The target is a tail assembly chaperone, with the sequence: MAAKNATPYVHIVEIEGVEKKINLKPFGSVPSGVIRRNRKNPEEGMWEIFEWGAVSEADLAVFDELPLTEVEDLFTAWQEAGQVTVGE

The starting binder is a nanobody (VHH), numbered sequentially along its chain: DVQLVESGGGLVNPGGSLRLSCAASGRTISTDSMGWFRQAPGKEREFVVAINNLEWEKDAVSLEGRFTISRDNAKNTVYLQINSLRPEDTAVYYCASTRRPNIFRGDSPSSYDYWGQGTLVTVSS

Co-folded model of the target and the binder:
């Protein structure tokens, strides 16, 4: 585990009028093997990244309620939050 | 505010190969999602192949792997390698880009923000 900022990424969603959280490991900690194995299969790659990134099964349960458009938005936000331009 | 310019189209024989280029200016595209689309006369624009900012690739299954995208960041350019050309590959080929990852929507024209003007590929019958 590369723990260069172990603070989870927290994404807030509204499902059926109820606010819920999805806690994910920092995107920058994603194992390179997850990226490499999925170079030709992006949809499975995204599922594998979320399965790796979810802090708990409860986070996956909330994730499973999201429409696909919100999954893409979550992925974008998570990736952007994990991008650091300072010299780390 | 990126400009995309496709080149490399022309007349080719069936069974041949061709490499199209998409040169970008105005912005570095090294972290963009890039796609190739094509439009034959009288048909809708069709997805060919895409590569996202993680270097993940998606291609149109119906094209049987004959189309390969690649990126040359030093030249701020993406390429489309077309192999085993067939008359039905005759079309105008378009390059497109977006900053979004486009994982699920990479095959949708509406998910791209910038488009080139296209380059014509004609495969003789």
């Amino acid at each position: 585990m590369a723990a260069k900022n172990a603070t989870p990424y927290v994404h807030i969603v509204e499902i059926e009028g109820v606010e819920k959280k999805i806690n994910l490991k920092p995107f920058g900690s994603v194992p390179s093997g997850v990226i490499r194995r999925n170079r030709k299969n992006p949809e499975e790659g995204m599922w594998e990244i979320f399965e790796w990134g979810a802090v708990s099964e409860a986070d996956l349960a909330v994730f499973d309620e999201l429409p696909l458009t919100e999954v893409e938005d979550l992925f974008t936000a998570w990736q952007e939050a994990g991008q650091v331009t300072v010299g780390e | 505010d990126v400009q995309l310019v496709e080149s490399g189209g022309g007349l080719v024989n069936p069974g041949g190969s061709l490499r199209l280029s998409c040169a970008a200016s105005g912005r570095t595209i090294s972290t963009d999602s890039m796609g190739w689309f094509r439009q034959a006369p009288g048909k809708e624009r069709e997805f060919v192949v895409a590569i996202n900012n993680l270097e993940w690739e998606k291609d149109a299954v119906s094209l049987e792997g004959r189309f390969t995208i690649s990126r040359d960041n030093a030249k701020n350019t993406v390429y489309l390698q077309i192999n085993s050309l067939r008359p039905e590959d005759t079309a105008v080929y378009y390059c497109a880009s977006t900053r979004r990852p486009n994982i699920f929507r990479g095959d949708s024209p509406s998910s791209y923000d910038y488009w080139g003007q296209g380059t014509l590929v004609t495969v003789s019958s």

Nothing here is measured in the laboratory; all structures and effects on binding are a model's predictions.

Q: How does the nanobody fare with p.Leu54Gln in CDR2 and p.Asn102Tyr in CDR3?

A: It ranks far worse than the starting design, which remains the baseline. Leu54 rests against the target's Phe27, Ile35 and Phe75, while Asn102 only grazes target Glu72. Polar glutamine probably suits that hydrophobic patch poorly, but the model cannot place this design reliably, and neither substitution is tested alone.

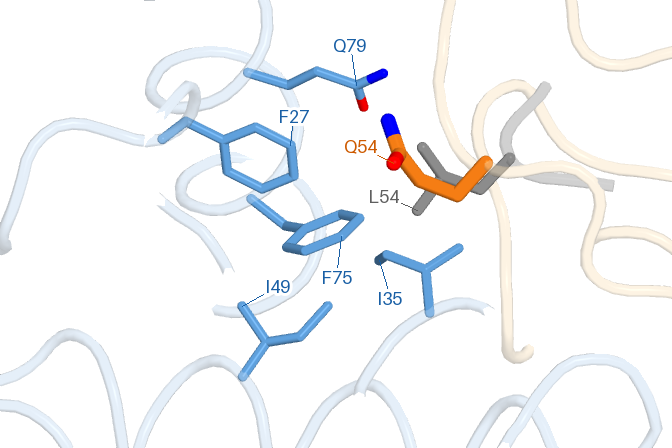
The site of p.Leu54Gln, with the old side chain gray, the new one orange, and target residues including Phe27, Ile35 and Phe75 blue. Throughout, dashed lines are the polar contacts of just the one model drawn; the text goes by what most predictions agree on, which may be fewer bonds.

Q: What do p.Pro101Arg and p.Asn102Phe do in CDR3?

A: They are predicted to improve binding, and both enter the baseline. Arg101 keeps proline's packing against target Phe75 and Thr76, adds a backbone hydrogen bond to Thr76, and reaches far enough to hydrogen-bond with Gln79 and Gln83. Phe102 lays its ring against target Pro42, Met46 and Phe75, as neighboring Ile103 leaves Pro42 and Met46. Binder Arg100 also gains a salt bridge to target Glu72. Either substitution, or both, could supply the benefit.

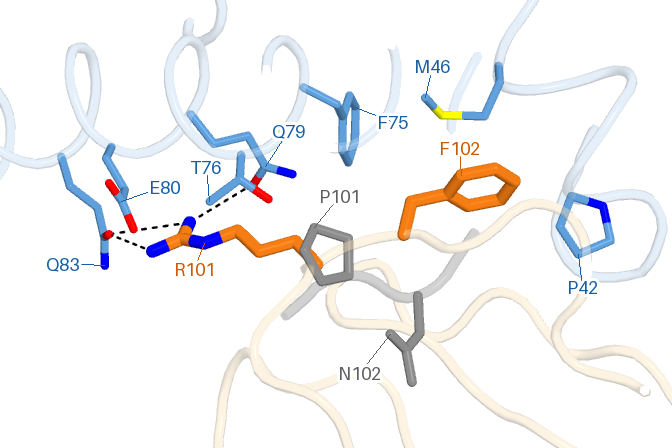
Substitutions p.Pro101Arg and p.Asn102Phe with target Pro42, Met46, Phe75, Thr76, Gln79 and Gln83.

Q: What follows from p.Ile103Val and p.Phe104Ala, further along CDR3?

A: The pair is computed to be unfavorable. Phe104 lies against target Met46, Trp47, Leu68, Val71 and Glu72, whereas alanine reaches only Leu68 and Glu72. Val103 retains little of isoleucine's contact with Glu72. The backbone hydrogen bond from position 104 survives, so lost side-chain packing is the likely cost.

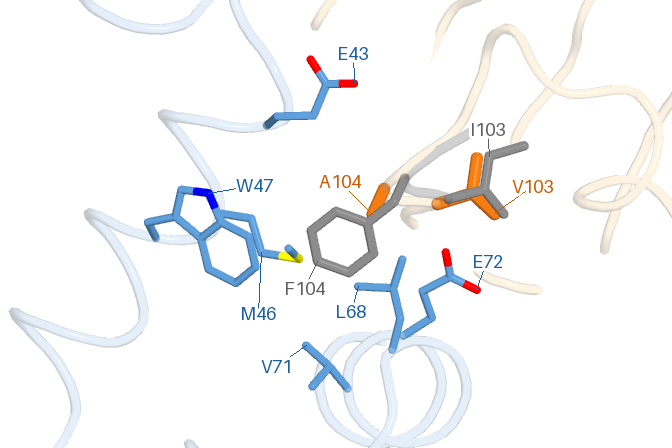
Substitutions p.Phe104Ala and p.Ile103Val with target Met46, Trp47, Leu68 and Glu72.

Q: How does p.Glu57Asn in CDR2 fare alongside p.Phe104Tyr?

A: This design ranks worse. Asn57 keeps the backbone hydrogen bond to target Arg39 but, being uncharged, loses the salt bridge to Lys40. Tyr104 keeps most of phenylalanine's contacts, trading target Val71 for Glu43. The missing Lys40 contact or a hydroxyl in largely nonpolar surroundings could be responsible.

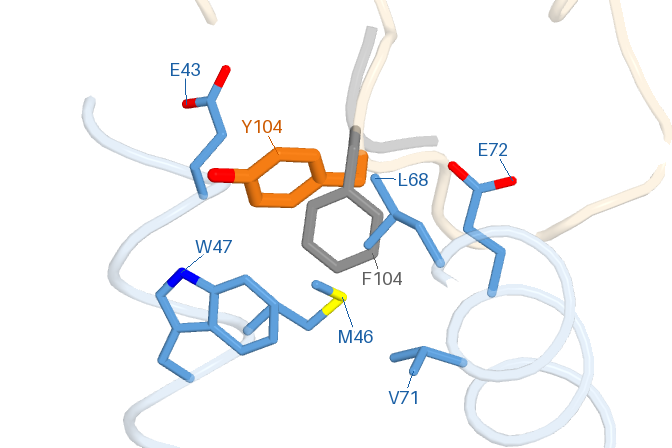
Substitution p.Phe104Tyr with target Glu43, Met46, Trp47 and Val71.

Q: What does p.Glu57Tyr do alone?

A: Predicted binding is about unchanged, and the baseline keeps Glu57. Tyrosine preserves the backbone bond to target Arg39 and packs against Lys40 in place of the salt bridge. The charge therefore seems dispensable, at least when another contact replaces it.

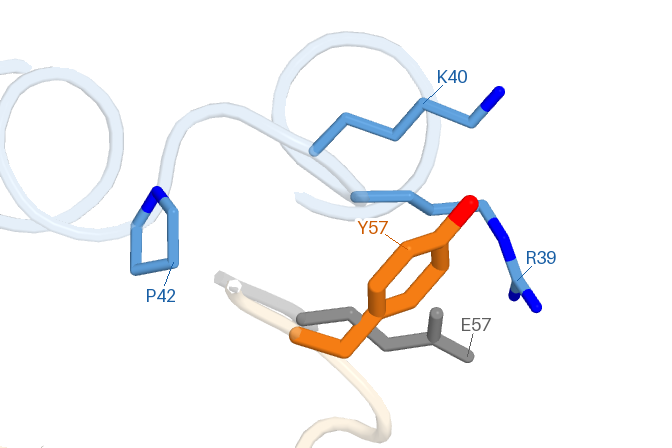
Substitution p.Glu57Tyr with target Arg39, Lys40 and Pro42.

Q: What is the effect of p.Asn53Phe and p.Leu54His in CDR2?

A: The design is less likely to bind, by the model. Phe53 touches target Gln79 but cannot make asparagine's hydrogen bond. His54 bonds to Gln79 instead and still meets Ile35, yet loses leucine's contacts with Phe27 and Phe75. The new bond apparently does not repay these losses.

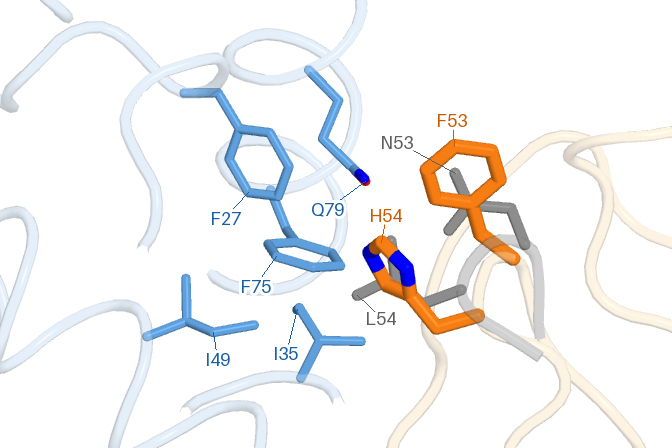
Substitutions p.Leu54His and p.Asn53Phe with target Phe27, Ile35, Phe75 and Gln79.

Q: How do p.Trp56Phe in CDR2 and p.Phe104Ile fare together?

A: They are predicted to impair binding severely. In the baseline, Trp56 hydrogen-bonds to the backbone of target Ile35 and packs against Ile35, Asn38, Arg39, Pro42, Gly45, Met46 and Ile49. Phenylalanine lacks tryptophan's ring NH, and isoleucine offers less surface than Phe104. No dependable complex emerges, so the weakening of both anchors is only an inference.

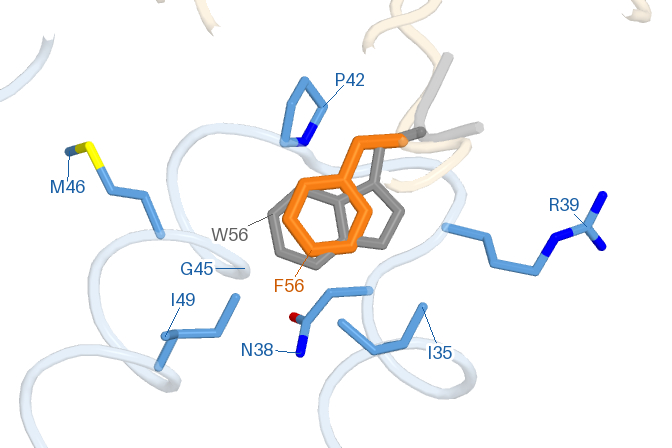
Substitution p.Trp56Phe with target Ile35, Asn38, Pro42 and Met46.

Q: What happens with p.Leu54Tyr and p.Ile103Pro?

A: The design ranks far worse, and its placement on the target is uncertain. Tyrosine may be too bulky or polar for leucine's spot among target Phe27, Ile35 and Phe75. Proline, replacing an isoleucine that touches target Glu72, removes a backbone NH and could distort CDR3.

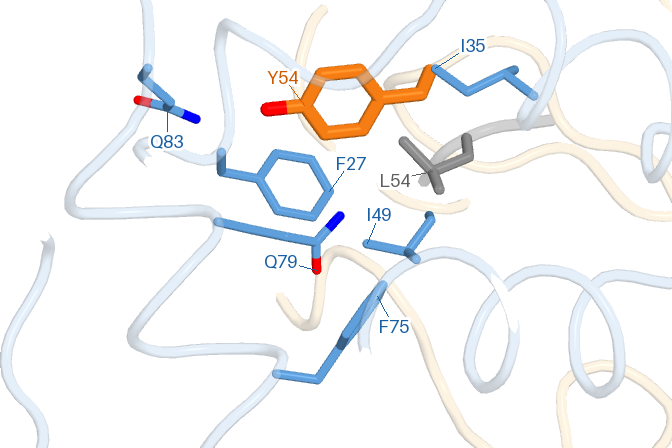
Substitution p.Leu54Tyr with target Phe27, Ile35 and Phe75.

Q: What does p.Arg100Lys do in CDR3?

A: It is computed to be favorable and joins the baseline. Like arginine, lysine packs against target Glu72 and forms a salt bridge with it, so a positive charge still faces this acidic surface. The gain belongs to this substitution, but the contacts do not explain it.

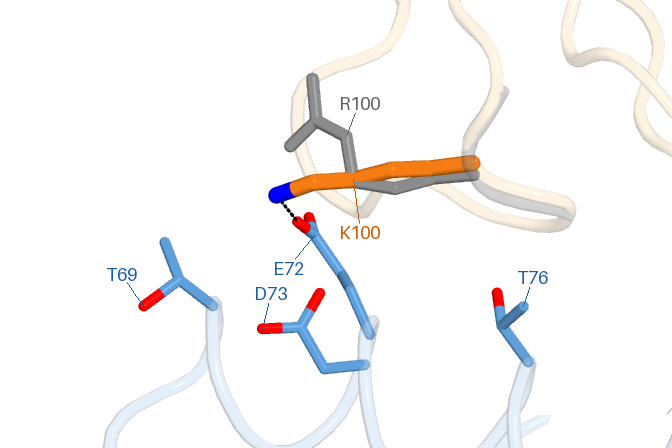
Substitution p.Arg100Lys with target Thr69, Glu72, Asp73 and Thr76.

Q: How does a design with p.Leu54Gln and p.Trp56Ser compare?

A: By the model, it is far less likely to bind, and it has no trustworthy bound arrangement. Leu54 and Trp56 together cover nonpolar target residues including Ile35, Met46 and Phe75. A polar glutamine and a small serine presumably cannot replace that cover.

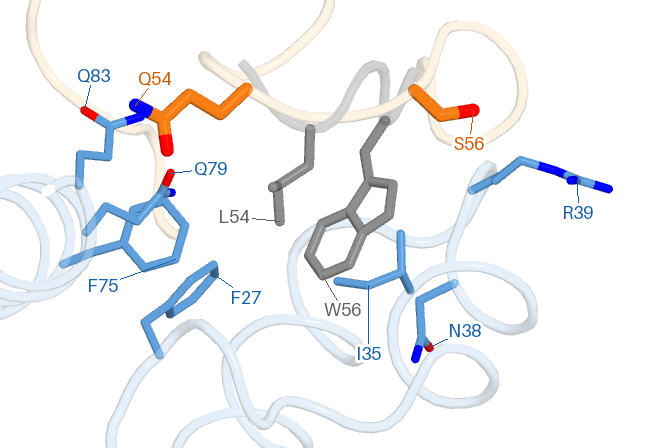
Substitutions p.Trp56Ser and p.Leu54Gln, laid onto the earlier design's pose, with target Phe27, Ile35, Arg39 and Phe75.

Q: What about p.Ser108Glu in CDR3?

A: It is computed to be roughly neutral and is not carried forward. Neither serine nor glutamate makes a lasting contact with the target, which probably explains why the added charge matters little.

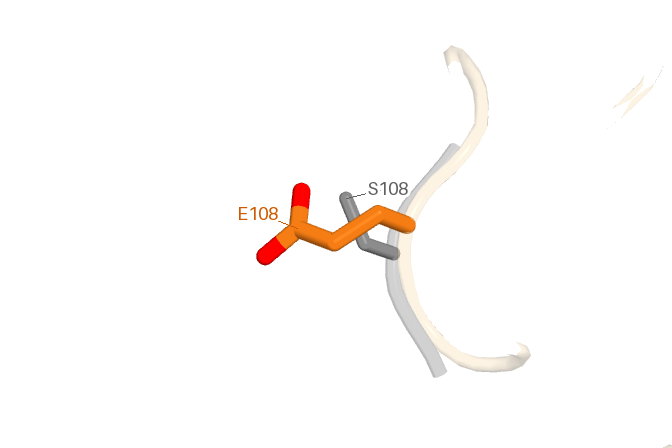
Substitution p.Ser108Glu, with no target residue close enough to draw.

Q: What comes of p.Arg101Lys with p.Phe102Trp?

A: The pair is predicted to impair binding. Lys101 keeps the backbone bond to target Thr76 and touches Glu80, but loses arginine's hydrogen bonds to Gln79 and Gln83 and its contact with Phe75. Trp102 meets the same target residues as phenylalanine. This suggests that arginine's branched hydrogen-bonding group matters beyond its charge, although the larger ring at 102 may also contribute.

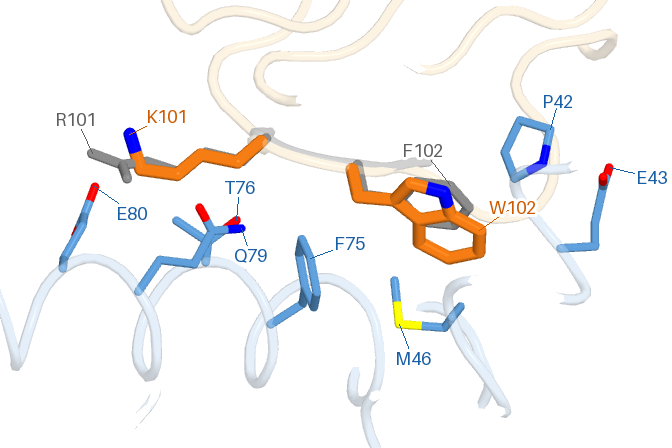
Substitutions p.Phe102Trp and p.Arg101Lys with target Pro42, Met46, Phe75, Gln79 and Glu80.

Q: How do p.Arg101Gly and p.Arg105Leu fare in CDR3?

A: They are computed to be strongly unfavorable, leaving no reliable placement. Glycine removes the side chain that engages target Phe75, Gln79 and Gln83, and may loosen the loop. Arg105 only brushes target Glu72, so position 101 is the likelier cause.

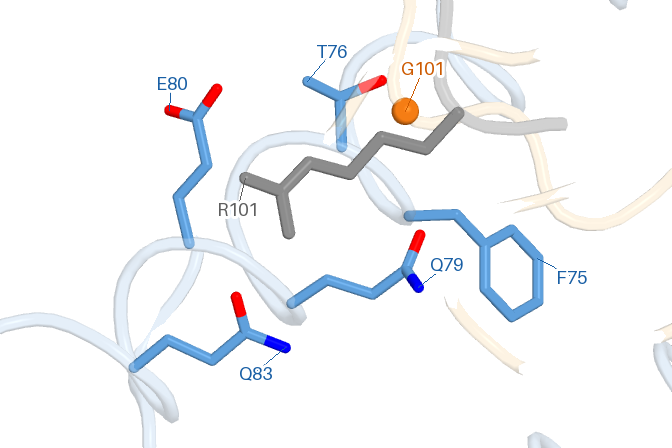
Substitution p.Arg101Gly with target Phe75, Thr76, Gln79 and Gln83.

Q: What results from p.Trp56Ala and p.Asp59Tyr in CDR2?

A: The design ranks worse. Ala56 reaches only target Arg39 and Pro42, giving up the hydrogen bond to Ile35 and most of tryptophan's packing. Asp59 scarcely meets target Lys40, and Tyr59 finds no stable partner, so the vacated tryptophan site probably accounts for the decline.

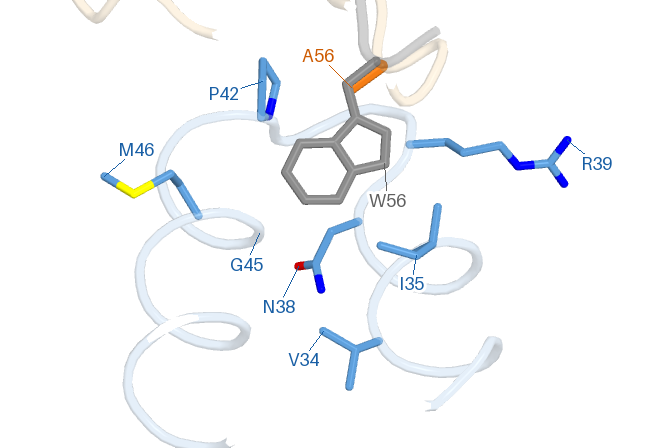
Substitution p.Trp56Ala with target Ile35, Arg39, Pro42 and Met46.

Q: What do p.Trp56Thr and p.Phe104Ile do together?

A: They are predicted to impair binding greatly. Of tryptophan's broad footprint, Thr56 keeps only target Arg39. Ile104 holds the backbone bond to target Glu72 and gains Glu43, but loses Trp47 and Val71. Binder Arg101 also loses its bond to target Gln79. These smaller, branched side chains seem unable to fill the space the rings occupy.

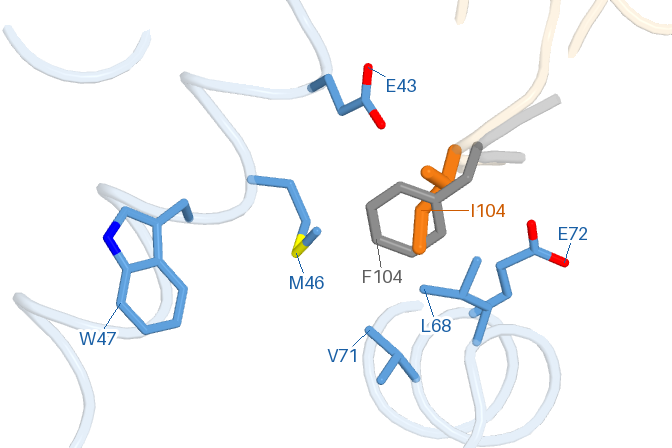
Substitution p.Phe104Ile with target Met46, Trp47, Leu68 and Val71.

Q: How does p.Glu55Gly in CDR2 fare with p.Arg105Asp?

A: This design ranks better and becomes the baseline. Before and after, position 55 only skims target Arg39, and position 105 target Glu72. Elsewhere, binder Leu54 picks up target Phe27 again and binder Phe102 gains target Glu43, while binder Trp56 loses target Ile49. Glycine may let CDR2 settle differently, but direct contacts do not explain the gain, and neither substitution can be credited alone.

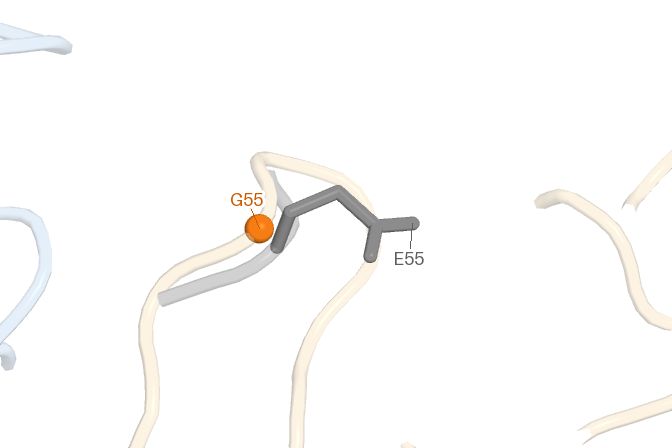
Substitution p.Glu55Gly, with no target residue close enough to draw.

Q: What follows from p.Gly55Pro together with p.Arg99Lys in CDR3?

A: Binding becomes far less likely, by the model. Both positions stay marginal, with Pro55 grazing target Ile35 instead of Arg39, and Lys99 grazing target Thr76 as arginine does. However, binder Asn53 loses its bond to target Gln79, and binder Leu54 leaves target Phe27 and Ile35 while gaining Pro42. Proline's rigid backbone plausibly pulls its neighbors out of position.

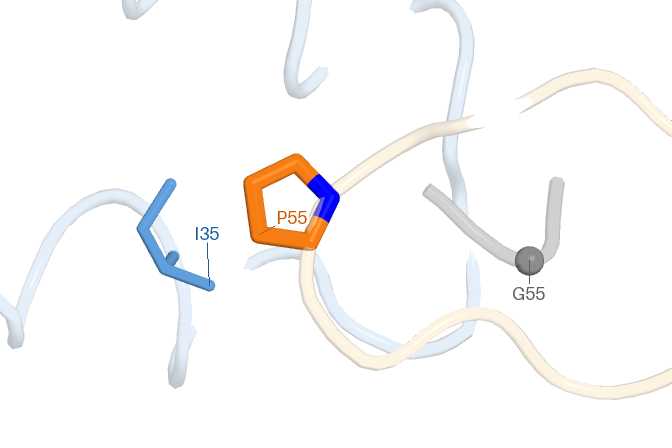
Substitution p.Gly55Pro near target Ile35, with the old binder laid onto the new pose.

Q: What is the effect of p.Leu54Ile and p.Trp56Phe?

A: The combination is computed to be unfavorable. Ile54 keeps target Phe27 and Phe75 but misses Ile35. Phe56 preserves much of tryptophan's packing, yet loses target Arg39 and the hydrogen bond to Ile35. Shape and hydrogen bonding appear to matter here as well as hydrophobicity.

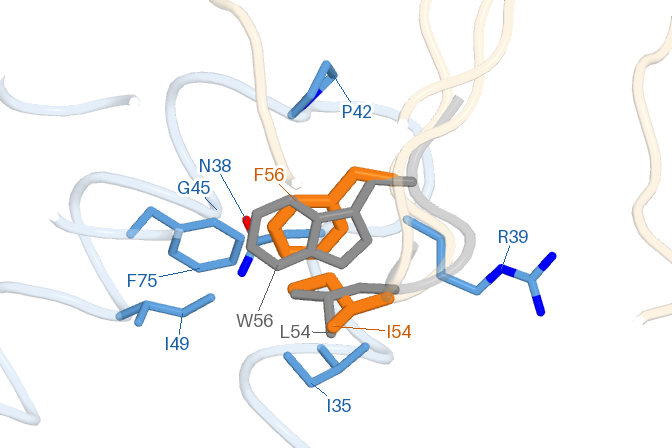
Substitutions p.Trp56Phe and p.Leu54Ile with target Ile35, Arg39, Pro42 and Phe75.

Q: How does a design with p.Glu57Gln and p.Lys100Thr compare?

A: It ranks far worse. Gln57 keeps the backbone bond to target Arg39 but loses Lys40. Thr100 touches target Phe75 in place of the salt bridges that Lys100 now makes with Glu72 and Asp73. The nanobody shifts, and its Arg101 leaves target Phe75 and Thr76. Since uncharged tyrosine is tolerated at 57, the charge lost at 100 may matter more.

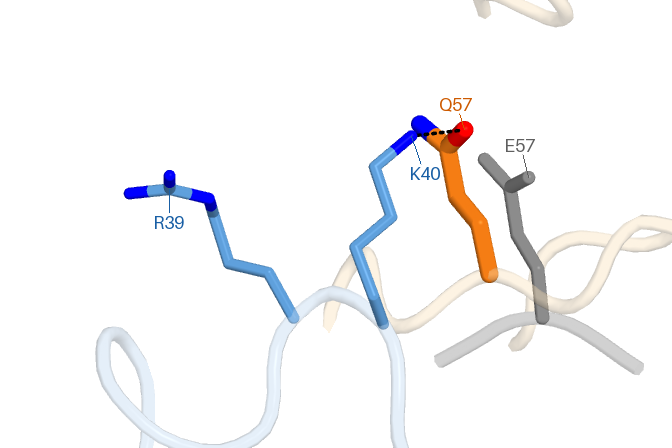
Substitution p.Glu57Gln with target Arg39 and Lys40.

The best design overall carries p.Glu55Gly, p.Arg100Lys, p.Pro101Arg, p.Asn102Phe and p.Arg105Asp. It ranks far better than the start, and its interface is predicted with moderate confidence.

Its sequence is: DVQLVESGGGLVNPGGSLRLSCAASGRTISTDSMGWFRQAPGKEREFVVAINNLGWEKDAVSLEGRFTISRDNAKNTVYLQINSLRPEDTAVYYCASTRKRFIFDGDSPSSYDYWGQGTLVTVSS

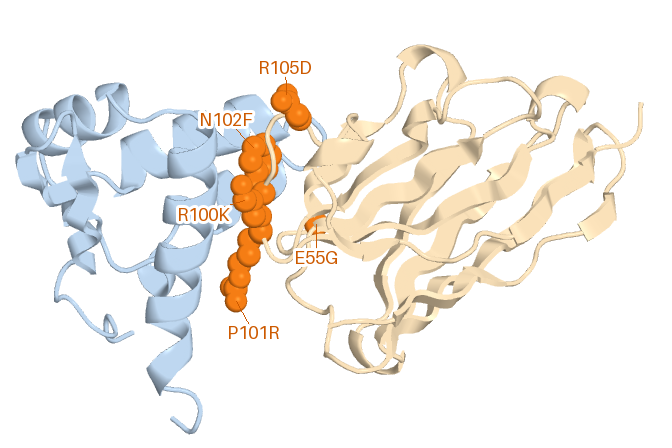
The whole final complex, with the target pale blue, the binder pale orange, and side chains that differ from the start as orange spheres.

Against this target, the predictions favor well-fitted hydrophobic side chains bordered by polar contacts. In CDR2, that means leucine at 54 against target Phe27, Ile35 and Phe75, and tryptophan at 56 for broad packing and a hydrogen bond to the Ile35 backbone. Beside them, Asn53 bonds to target Gln79, and either glutamate or tyrosine at 57 engages target Arg39 and Lys40.

In CDR3, they favor a positive charge at 100, preferably lysine, facing target Glu72 and Asp73, and arginine at 101 reaching target Gln79 and Gln83. Phenylalanine suits both 102, against target Pro42, Met46 and Phe75, and 104, against target Met46, Trp47, Leu68 and Val71.

The predictions argue against shrinking binder residues 56, 101 or 104, putting polar side chains at 54, removing the charge at 100, or placing proline at 55 or 103. These cautions all rest on paired substitutions, so each position's share remains an inference.